Nanobody design against a cellobiose-specific IIA component

The target is the cellobiose-specific IIA component of a phosphotransferase system (PTS) from Bacillota, part of the machinery bacteria use to import sugar.

Target sequence: MEGIELICFKMISHCGSAKSSFIESLEESRNGHFDKAQHLIRSGNDELTRGHKYHAELLTQEANNNLDAISLLLIHAEDQLMNTETVKIMAEEFLENYKMKSCSEVETV

The site is mostly helical, mixing nonpolar side chains with serines and other polar or charged residues. The binder is a 112-residue nanobody, numbered sequentially rather than by an antibody scheme.

Starting design: EVQLVESGGGLVQAGGSLRLSCVASGITVETNLVAWYRQPPGNERDWVATIFLGLIGYADSVKGRFTVSRDNAKNTLYLQMNSLEPEDTATYYCWDNANNIWGQGTLVTVSS

The predicted pose of the binder on its target:
Amino acid sequence: MEGIELICFKMISHCGSAKSSFIESLEESRNGHFDKAQHLIRSGNDELTRGHKYHAELLTQEANNNLDAISLLLIHAEDQLMNTETVKIMAEEFLENYKMKSCSEVETV
Amino acid sequence: EVQLVESGGGLVQAGGSLRLSCVASGITVETNLVAWYRQPPGNERDWVATIFLGLIGYADSVKGRFTVSRDNAKNTLYLQMNSLEPEDTATYYCWDNANNIWGQGTLVTVSS
Repeated sequence: MEGIELICFKMISHCGSAKSSFIESLEESRNGHFDKAQHLIRSGNDELTRGHKYHAELLTQEANNNLDAISLLLIHAEDQLMNTETVKIMAEEFLENYKMKSCSEVETV
Repeated sequence: EVQLVESGGGLVQAGGSLRLSCVASGITVETNLVAWYRQPPGNERDWVATIFLGLIGYADSVKGRFTVSRDNAKNTLYLQMNSLEPEDTATYYCWDNANNIWGQGTLVTVSS
């Protein structure tokens, strides 16, 4: 079923691009480049939104009974979407953590 | 350590062909989801093609002209590019989904 497989590959590809942006933001946050880190998180969110768009297509196919069999590719597409959401949360939390640490160190006398 | 090394890029005339290679270490191309992406000059990285187990998918822009294959004994992913067009000019990257690791890329320039 080429249509469903293509949707899964597109989900995975957008998740890969999003995850790369989120991971790069972690490096920039650690190095104190907070504006660049925030830009990378926005870029990753844009890619993740595109991944969710294809996920919505997949959900429509399920609702129409067009997903008769569960495949490893289908399972993998779903787990990549969730994995990327987790990486997003971590990138956001670490950015805030490094910003707070930086502010605290500046206040010493 | 996971590492991907692309090679085979170069200058080619429109209508020509090139074959790119991606030698992997630290992962197994036979079982991992591995892919080709490309980044045209001044643009974002675009998905090209993916292979996972026995399944292969292509972006619409390359379907019918590009073929993905692998050599499991050499742990190498290939991209055969035929009927090349100037719009195919880009740096081509190999990607491993499991580790989210990219190669350094290989430049393909297609002249008119």

Every structure and outcome here is predicted by computer, and none has been measured. Each design swaps residues in the binder and is compared with the baseline, the best design up to that point.

1. What happens with N100→T in CDR3? The binder's asparagine rests against target K19 and I23 and hydrogen-bonds to target S20. The design comes out behind in the prediction and is not kept. It cannot be placed reliably on the target, so there are no new contacts to explain why threonine fares poorly.

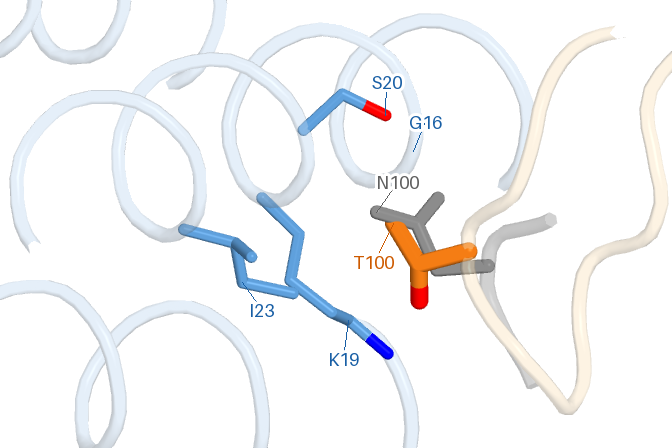
N100→T near target K19, S20 and I23, with the old side chain gray, the new one orange and target residues blue. Dashes in these pictures mark polar contacts in a single prediction; the text counts only contacts that most of the models share.

2. How does N97→E, also in CDR3, fare? The asparagine hydrogen-bonds to target H76 and Q80 and leans on H76. Glutamate comes out ahead in the prediction and enters the baseline. It keeps the bond to H76 and lies against target I12, H76 and Q80. Its extra length probably lets it cover more surface while still offering the histidine a polar partner, although binder D60 now sits near the like-charged target E2.

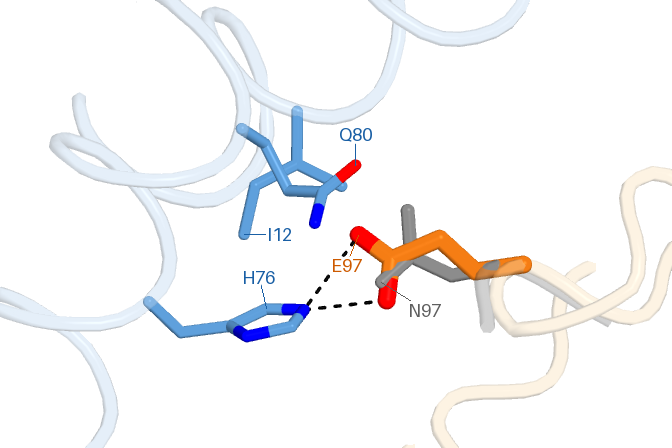
N97→E with target I12, H76 and Q80.

3. What does T50→M do in CDR2? The short threonine touches only target F9. In the prediction this design comes out ahead, and methionine is carried forward. It reaches across target F9, I12 and S13, while binder F52 loses its contact with F9. A long, flexible, nonpolar side chain seems to fill space that threonine leaves open.

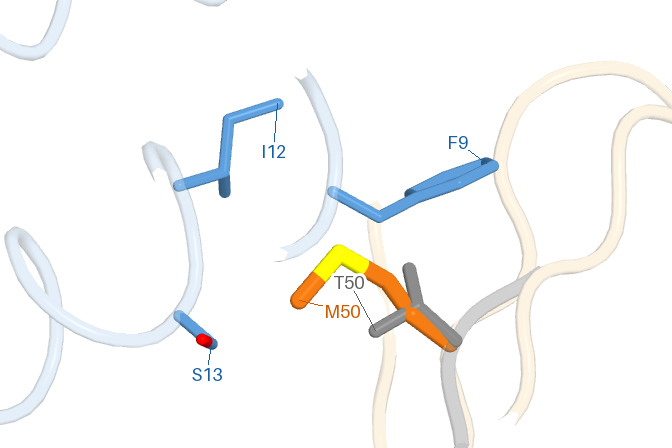
T50→M with target F9, I12 and S13.

4. What about F52→L in CDR2? The phenylalanine currently lies against target H76. Leucine comes out behind in the prediction, so F52 stays. The smaller side chain loses H76 and only grazes target L73. Both residues are hydrophobic, which suggests that the reach and flat face of the ring are what count.

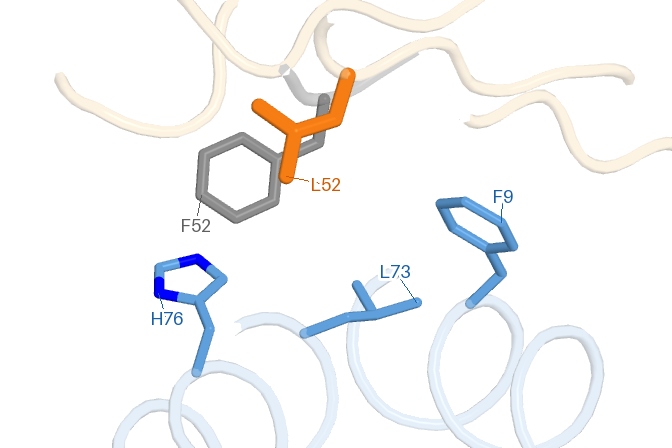
F52→L with target F9, L73 and H76.

5. How do I56→L and Y58→D fare together? These CDR2 residues only brush the target, I56 at F9 and Y58 at L6. The pair comes out level in the prediction and is not adopted. The new side chains make the same glancing contacts, and binder F52 regains target F9. Both positions probably lie too near the rim for these swaps to matter much.

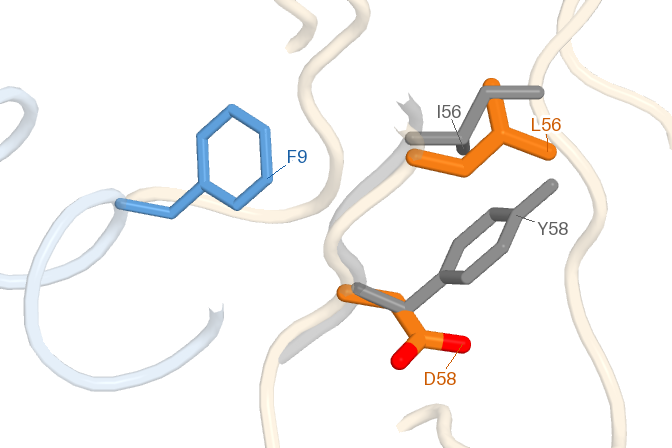
I56→L and Y58→D with target F9.

6. What follows from G57→Y in CDR2? Glycine has no side chain and just skims target F9. The design falls far behind in the prediction and is dropped. Tyrosine does contact target E2, E5, L6 and F9, with a hydrogen bond to E5. But despite new hydrogen bonds elsewhere, binder W47 loses target F9, binder Y37 stops leaning on target S13, and binder D60 loses a salt bridge to target K10. The ring may wedge the surfaces out of register.

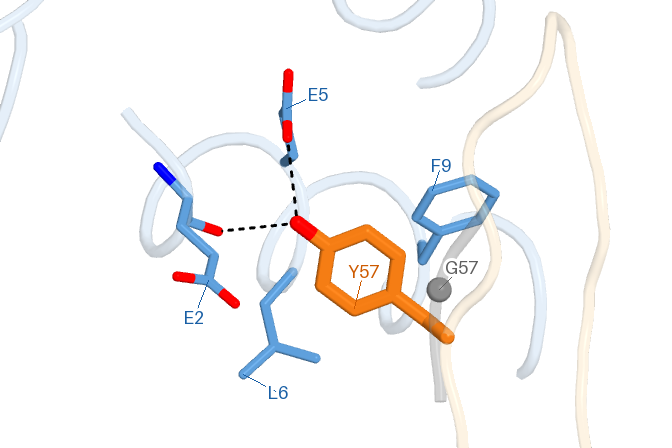
G57→Y with target E2, E5, L6 and F9.

7. Does F52→Y make a difference? The binder's phenylalanine sits against target H76, and the swap adds a hydroxyl to its ring. The prediction puts the two about even, and the baseline keeps F52. Tyrosine holds on to H76 and also meets target L73. Set beside the leucine result, this suggests that the aromatic ring matters and the hydroxyl adds little.

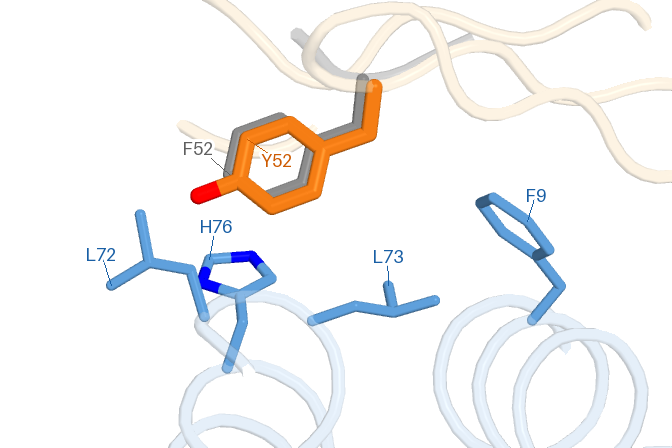
F52→Y with target F9, L72, L73 and H76.

8. What do I56→T and E97→Y do in combination? Binder I56 grazes target F9, while binder E97 hydrogen-bonds to target H76 and rests against H76 and Q80. This design comes out far behind in the prediction, and neither swap is kept. No dependable bound arrangement emerges. Replacing the well-connected glutamate with a bulky ring is the likelier cause, but the two swaps are not tested apart.

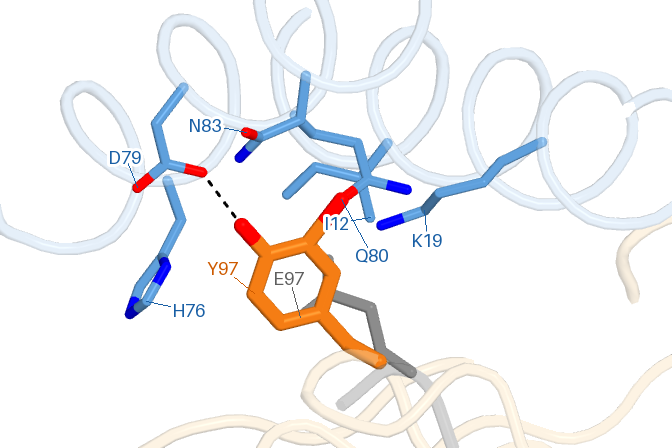
E97→Y with target I12, H76, D79 and Q80.

9. How does N100→P compare? In the present baseline, the asparagine touches target S20 and I23 without a hydrogen bond. Proline comes out neither ahead nor behind in the prediction and is left out. It contacts target K19, S20 and I23, and the hydrogen bond to S20 passes from binder W102 to binder W95. Position 100 apparently can do without a polar side chain.

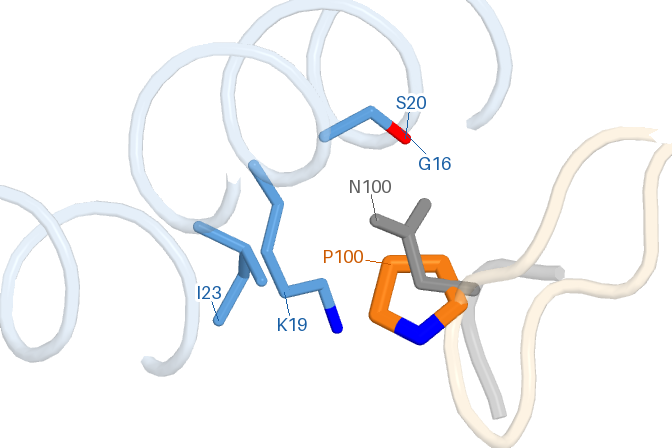
N100→P with target K19, S20 and I23.

10. What is the effect of L33→V in CDR1? The leucine presses against target I12. The prediction places valine ahead, and it joins the baseline. Valine itself only brushes target H76, but binder F52 gains target F9 and L72. Meanwhile, binder L55 loses F9, and binder D60 is no longer close to target E2. The benefit looks indirect, with a smaller residue perhaps giving the neighboring ring room to settle.

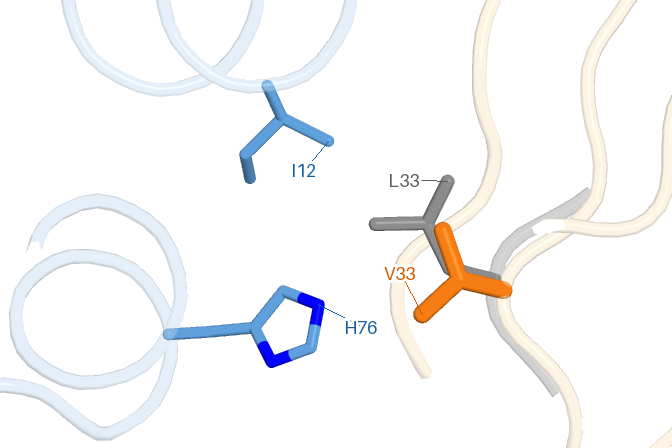
L33→V with target I12 and H76.

11. What happens when M50→I is paired with E97→N? Binder M50 spans target F9, I12 and S13, and binder E97 bonds to target H76 while lying along H76 and Q80. The pair lands far behind in the prediction and is set aside. Isoleucine touches the same residues as methionine. Asparagine hydrogen-bonds to H76 and Q80 but loses the close fit against them. That agrees with glutamate's earlier advantage, though isoleucine's branched shape could also contribute.

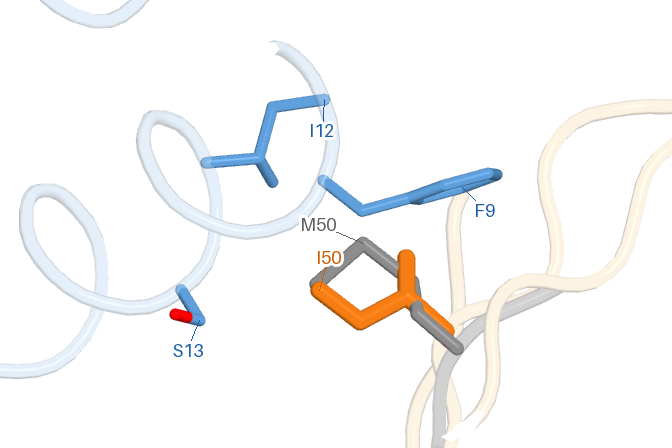
M50→I with target F9, I12 and S13.

12. How does G57→N fare? The binder's glycine makes only faint contact with target F9. Asparagine comes out behind in the prediction, and glycine remains. The new side chain hydrogen-bonds to target E5 and touches L6 and F9, while binder L55 regains F9. These gains do not explain the setback. As with tyrosine, space may be tight, or the backbone may need glycine's flexibility.

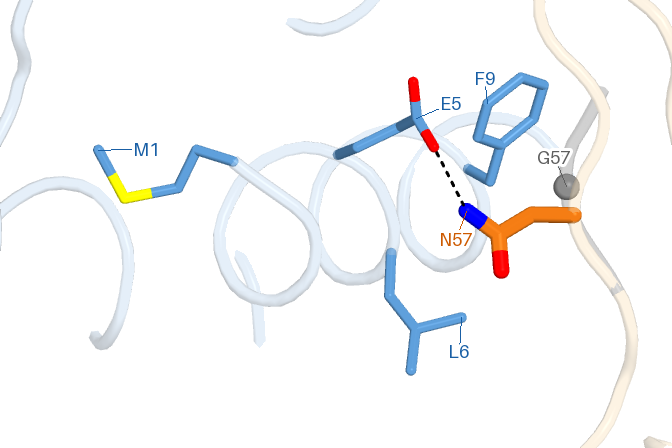
G57→N with target E5, L6 and F9.

13. What comes of L55→R together with E97→L? Binder L55, in CDR2, rests on target L73, and binder E97 contacts target H76 and Q80, hydrogen-bonding to the histidine. In the prediction the design ends up far behind, so both swaps are discarded. Arginine meets target F9 and forms a salt bridge with target E5. Leucine touches target I12 and Q80 but loses H76, and binder E44 loses a salt bridge to target R50. Leucine's inability to hydrogen-bond is a plausible cause, though this pairing cannot establish it.

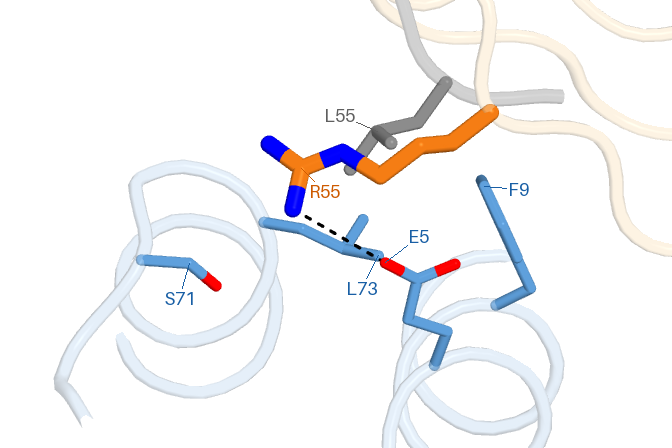
L55→R with target E5, F9 and L73.

14. What about I56→Y with N100→M? Binder I56 skims target F9, and binder N100 touches target S20 and I23. Together the swaps come out ahead in the prediction, and both enter the baseline. Tyrosine still only grazes F9, whereas methionine lies across target K19, S20 and I23. Its chain may suit the isoleucine and the nonpolar stem of the lysine. However, proline reached the same residues without a gain, and neither swap is tested alone, so the credit stays with the pair.

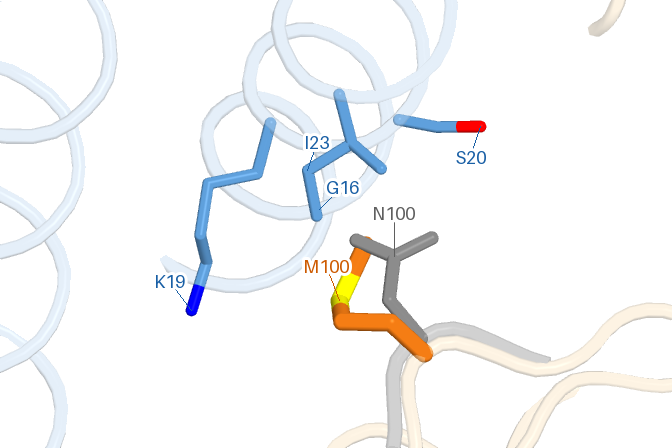
N100→M with target K19, S20 and I23.

15. How does G57→Y behave in the current baseline? Binder G57 still just brushes target F9. The design again comes out far behind in the prediction and is not kept. This time no trustworthy position on the target is found. Similar outcomes in different backgrounds suggest that the difficulty belongs to position 57 itself.

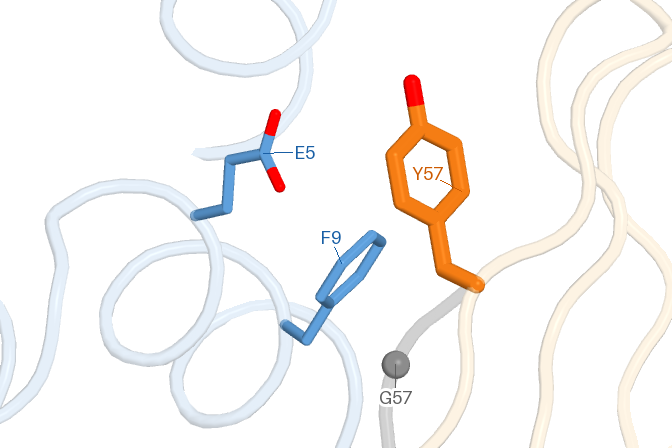
G57→Y with target E5 and F9.

16. What does M50→W do? The binder's methionine covers target F9, I12 and S13. Tryptophan finishes far behind in the prediction, so M50 stays. The modelled complex is too uncertain to supply contacts. A space that suits a slender, flexible chain probably cannot take a rigid double ring.

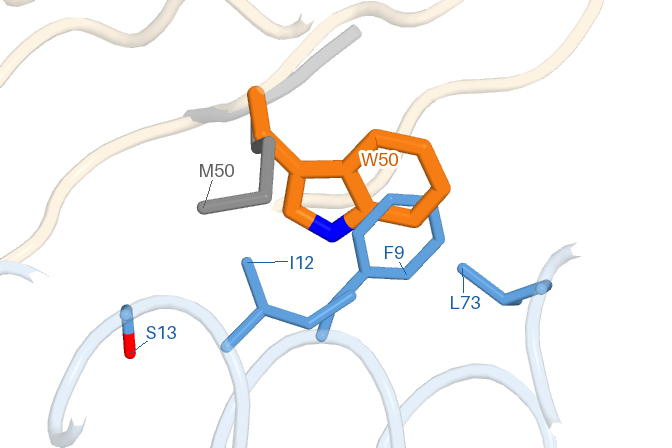
M50→W laid onto the baseline's pose, with target F9, I12, S13 and L73.

17. How does L55→R fare by itself? The leucine now touches target E5, F9 and L73. Arginine comes out about level in the prediction, and leucine is retained. The long side chain keeps those contacts and adds a salt bridge to E5, whose value may be offset by the cost of shedding water. This points to E97→L as the main problem in design 13, although the baseline has changed since then.

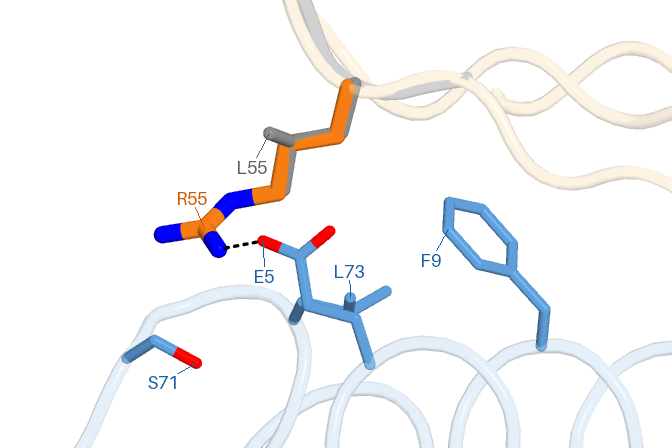
L55→R with target E5, F9 and L73.

18. What results from Y56→F and E97→D? Binder Y56 lightly touches target F9, while binder E97 hydrogen-bonds to target H76 and lies against H76 and Q80. The prediction leaves this design far behind, and the baseline is unchanged. Phenylalanine grazes F9 as before. Aspartate keeps the charge and the hydrogen bond but no longer nestles against H76 or Q80. Binder L53 gains target L72, but binder D60 loses its salt bridge to target K10 and binder M100 loses target S20. The shorter reach at 97 is the likelier cause, though it is not isolated.

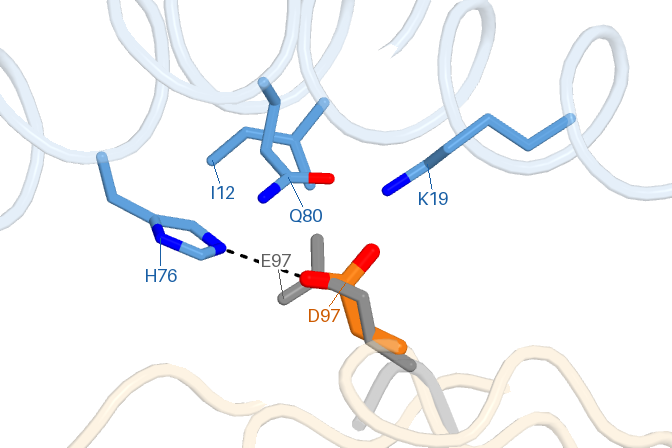
E97→D with target I12, H76 and Q80.

19. What happens with W95→H in CDR3? The tryptophan lies over target G16. Histidine comes out far behind in the prediction and is not adopted. No reliable binding geometry is found. A glycine leaves a flat, open patch on a helix, which a broad ring probably covers better than a smaller, more polar one.

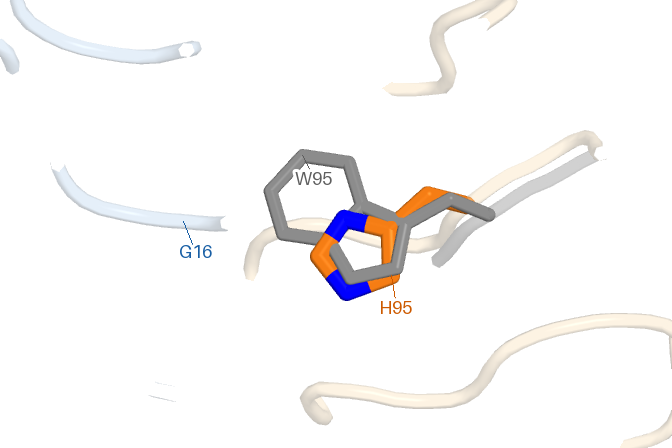
W95→H with target G16.

The best design overall is design 14, which carries L33→V, T50→M, I56→Y, N97→E and N100→M. It comes out far ahead of the starting design in the prediction, and its interface is modelled with confidence.

Final design: EVQLVESGGGLVQAGGSLRLSCVASGITVETNVVAWYRQPPGNERDWVAMIFLGLYGYADSVKGRFTVSRDNAKNTLYLQMNSLEPEDTATYYCWDEANMIWGQGTLVTVSS

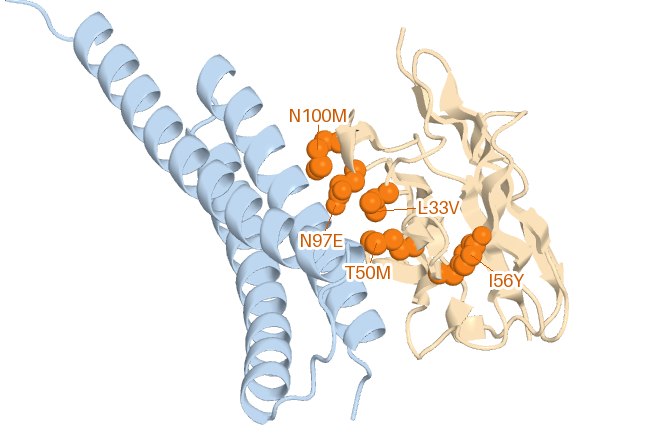
The whole final complex, with the target pale blue, the binder pale orange and the side chains that differ from the start as orange spheres.

What does this target want from a binder? The predictions favor nonpolar cover around target F9, I12 and L73, supplied by binder W47, a flexible methionine at 50 and an aromatic ring at 52, with the smaller valine nearby at 33. They favor tryptophan at binder 95 over target G16, and glutamate at binder 97, long enough to lie against target H76 and Q80 while hydrogen-bonding to H76. Methionine at binder 100, across target K19, S20 and I23, is favored in combination with tyrosine at 56.

The framework also contributes in the model. Binder Y37 and W102 hydrogen-bond to the backbone of target S13 and to target S20, respectively, and binder E44 and D60 form salt bridges with target R50 and K10. These residues are never swapped, so their importance is untested.

The predictions tolerate arginine at binder 55 and some variation at 56 and 58. They argue against replacing glycine at 57, putting tryptophan at 50, shrinking the ring at 52 or 95, or using threonine at 100. Every design that gives up glutamate at 97 falls far behind, though always alongside another swap. Throughout, the predictions favor side chains that fit the available space, and an added hydrogen bond or salt bridge is no guarantee of a gain.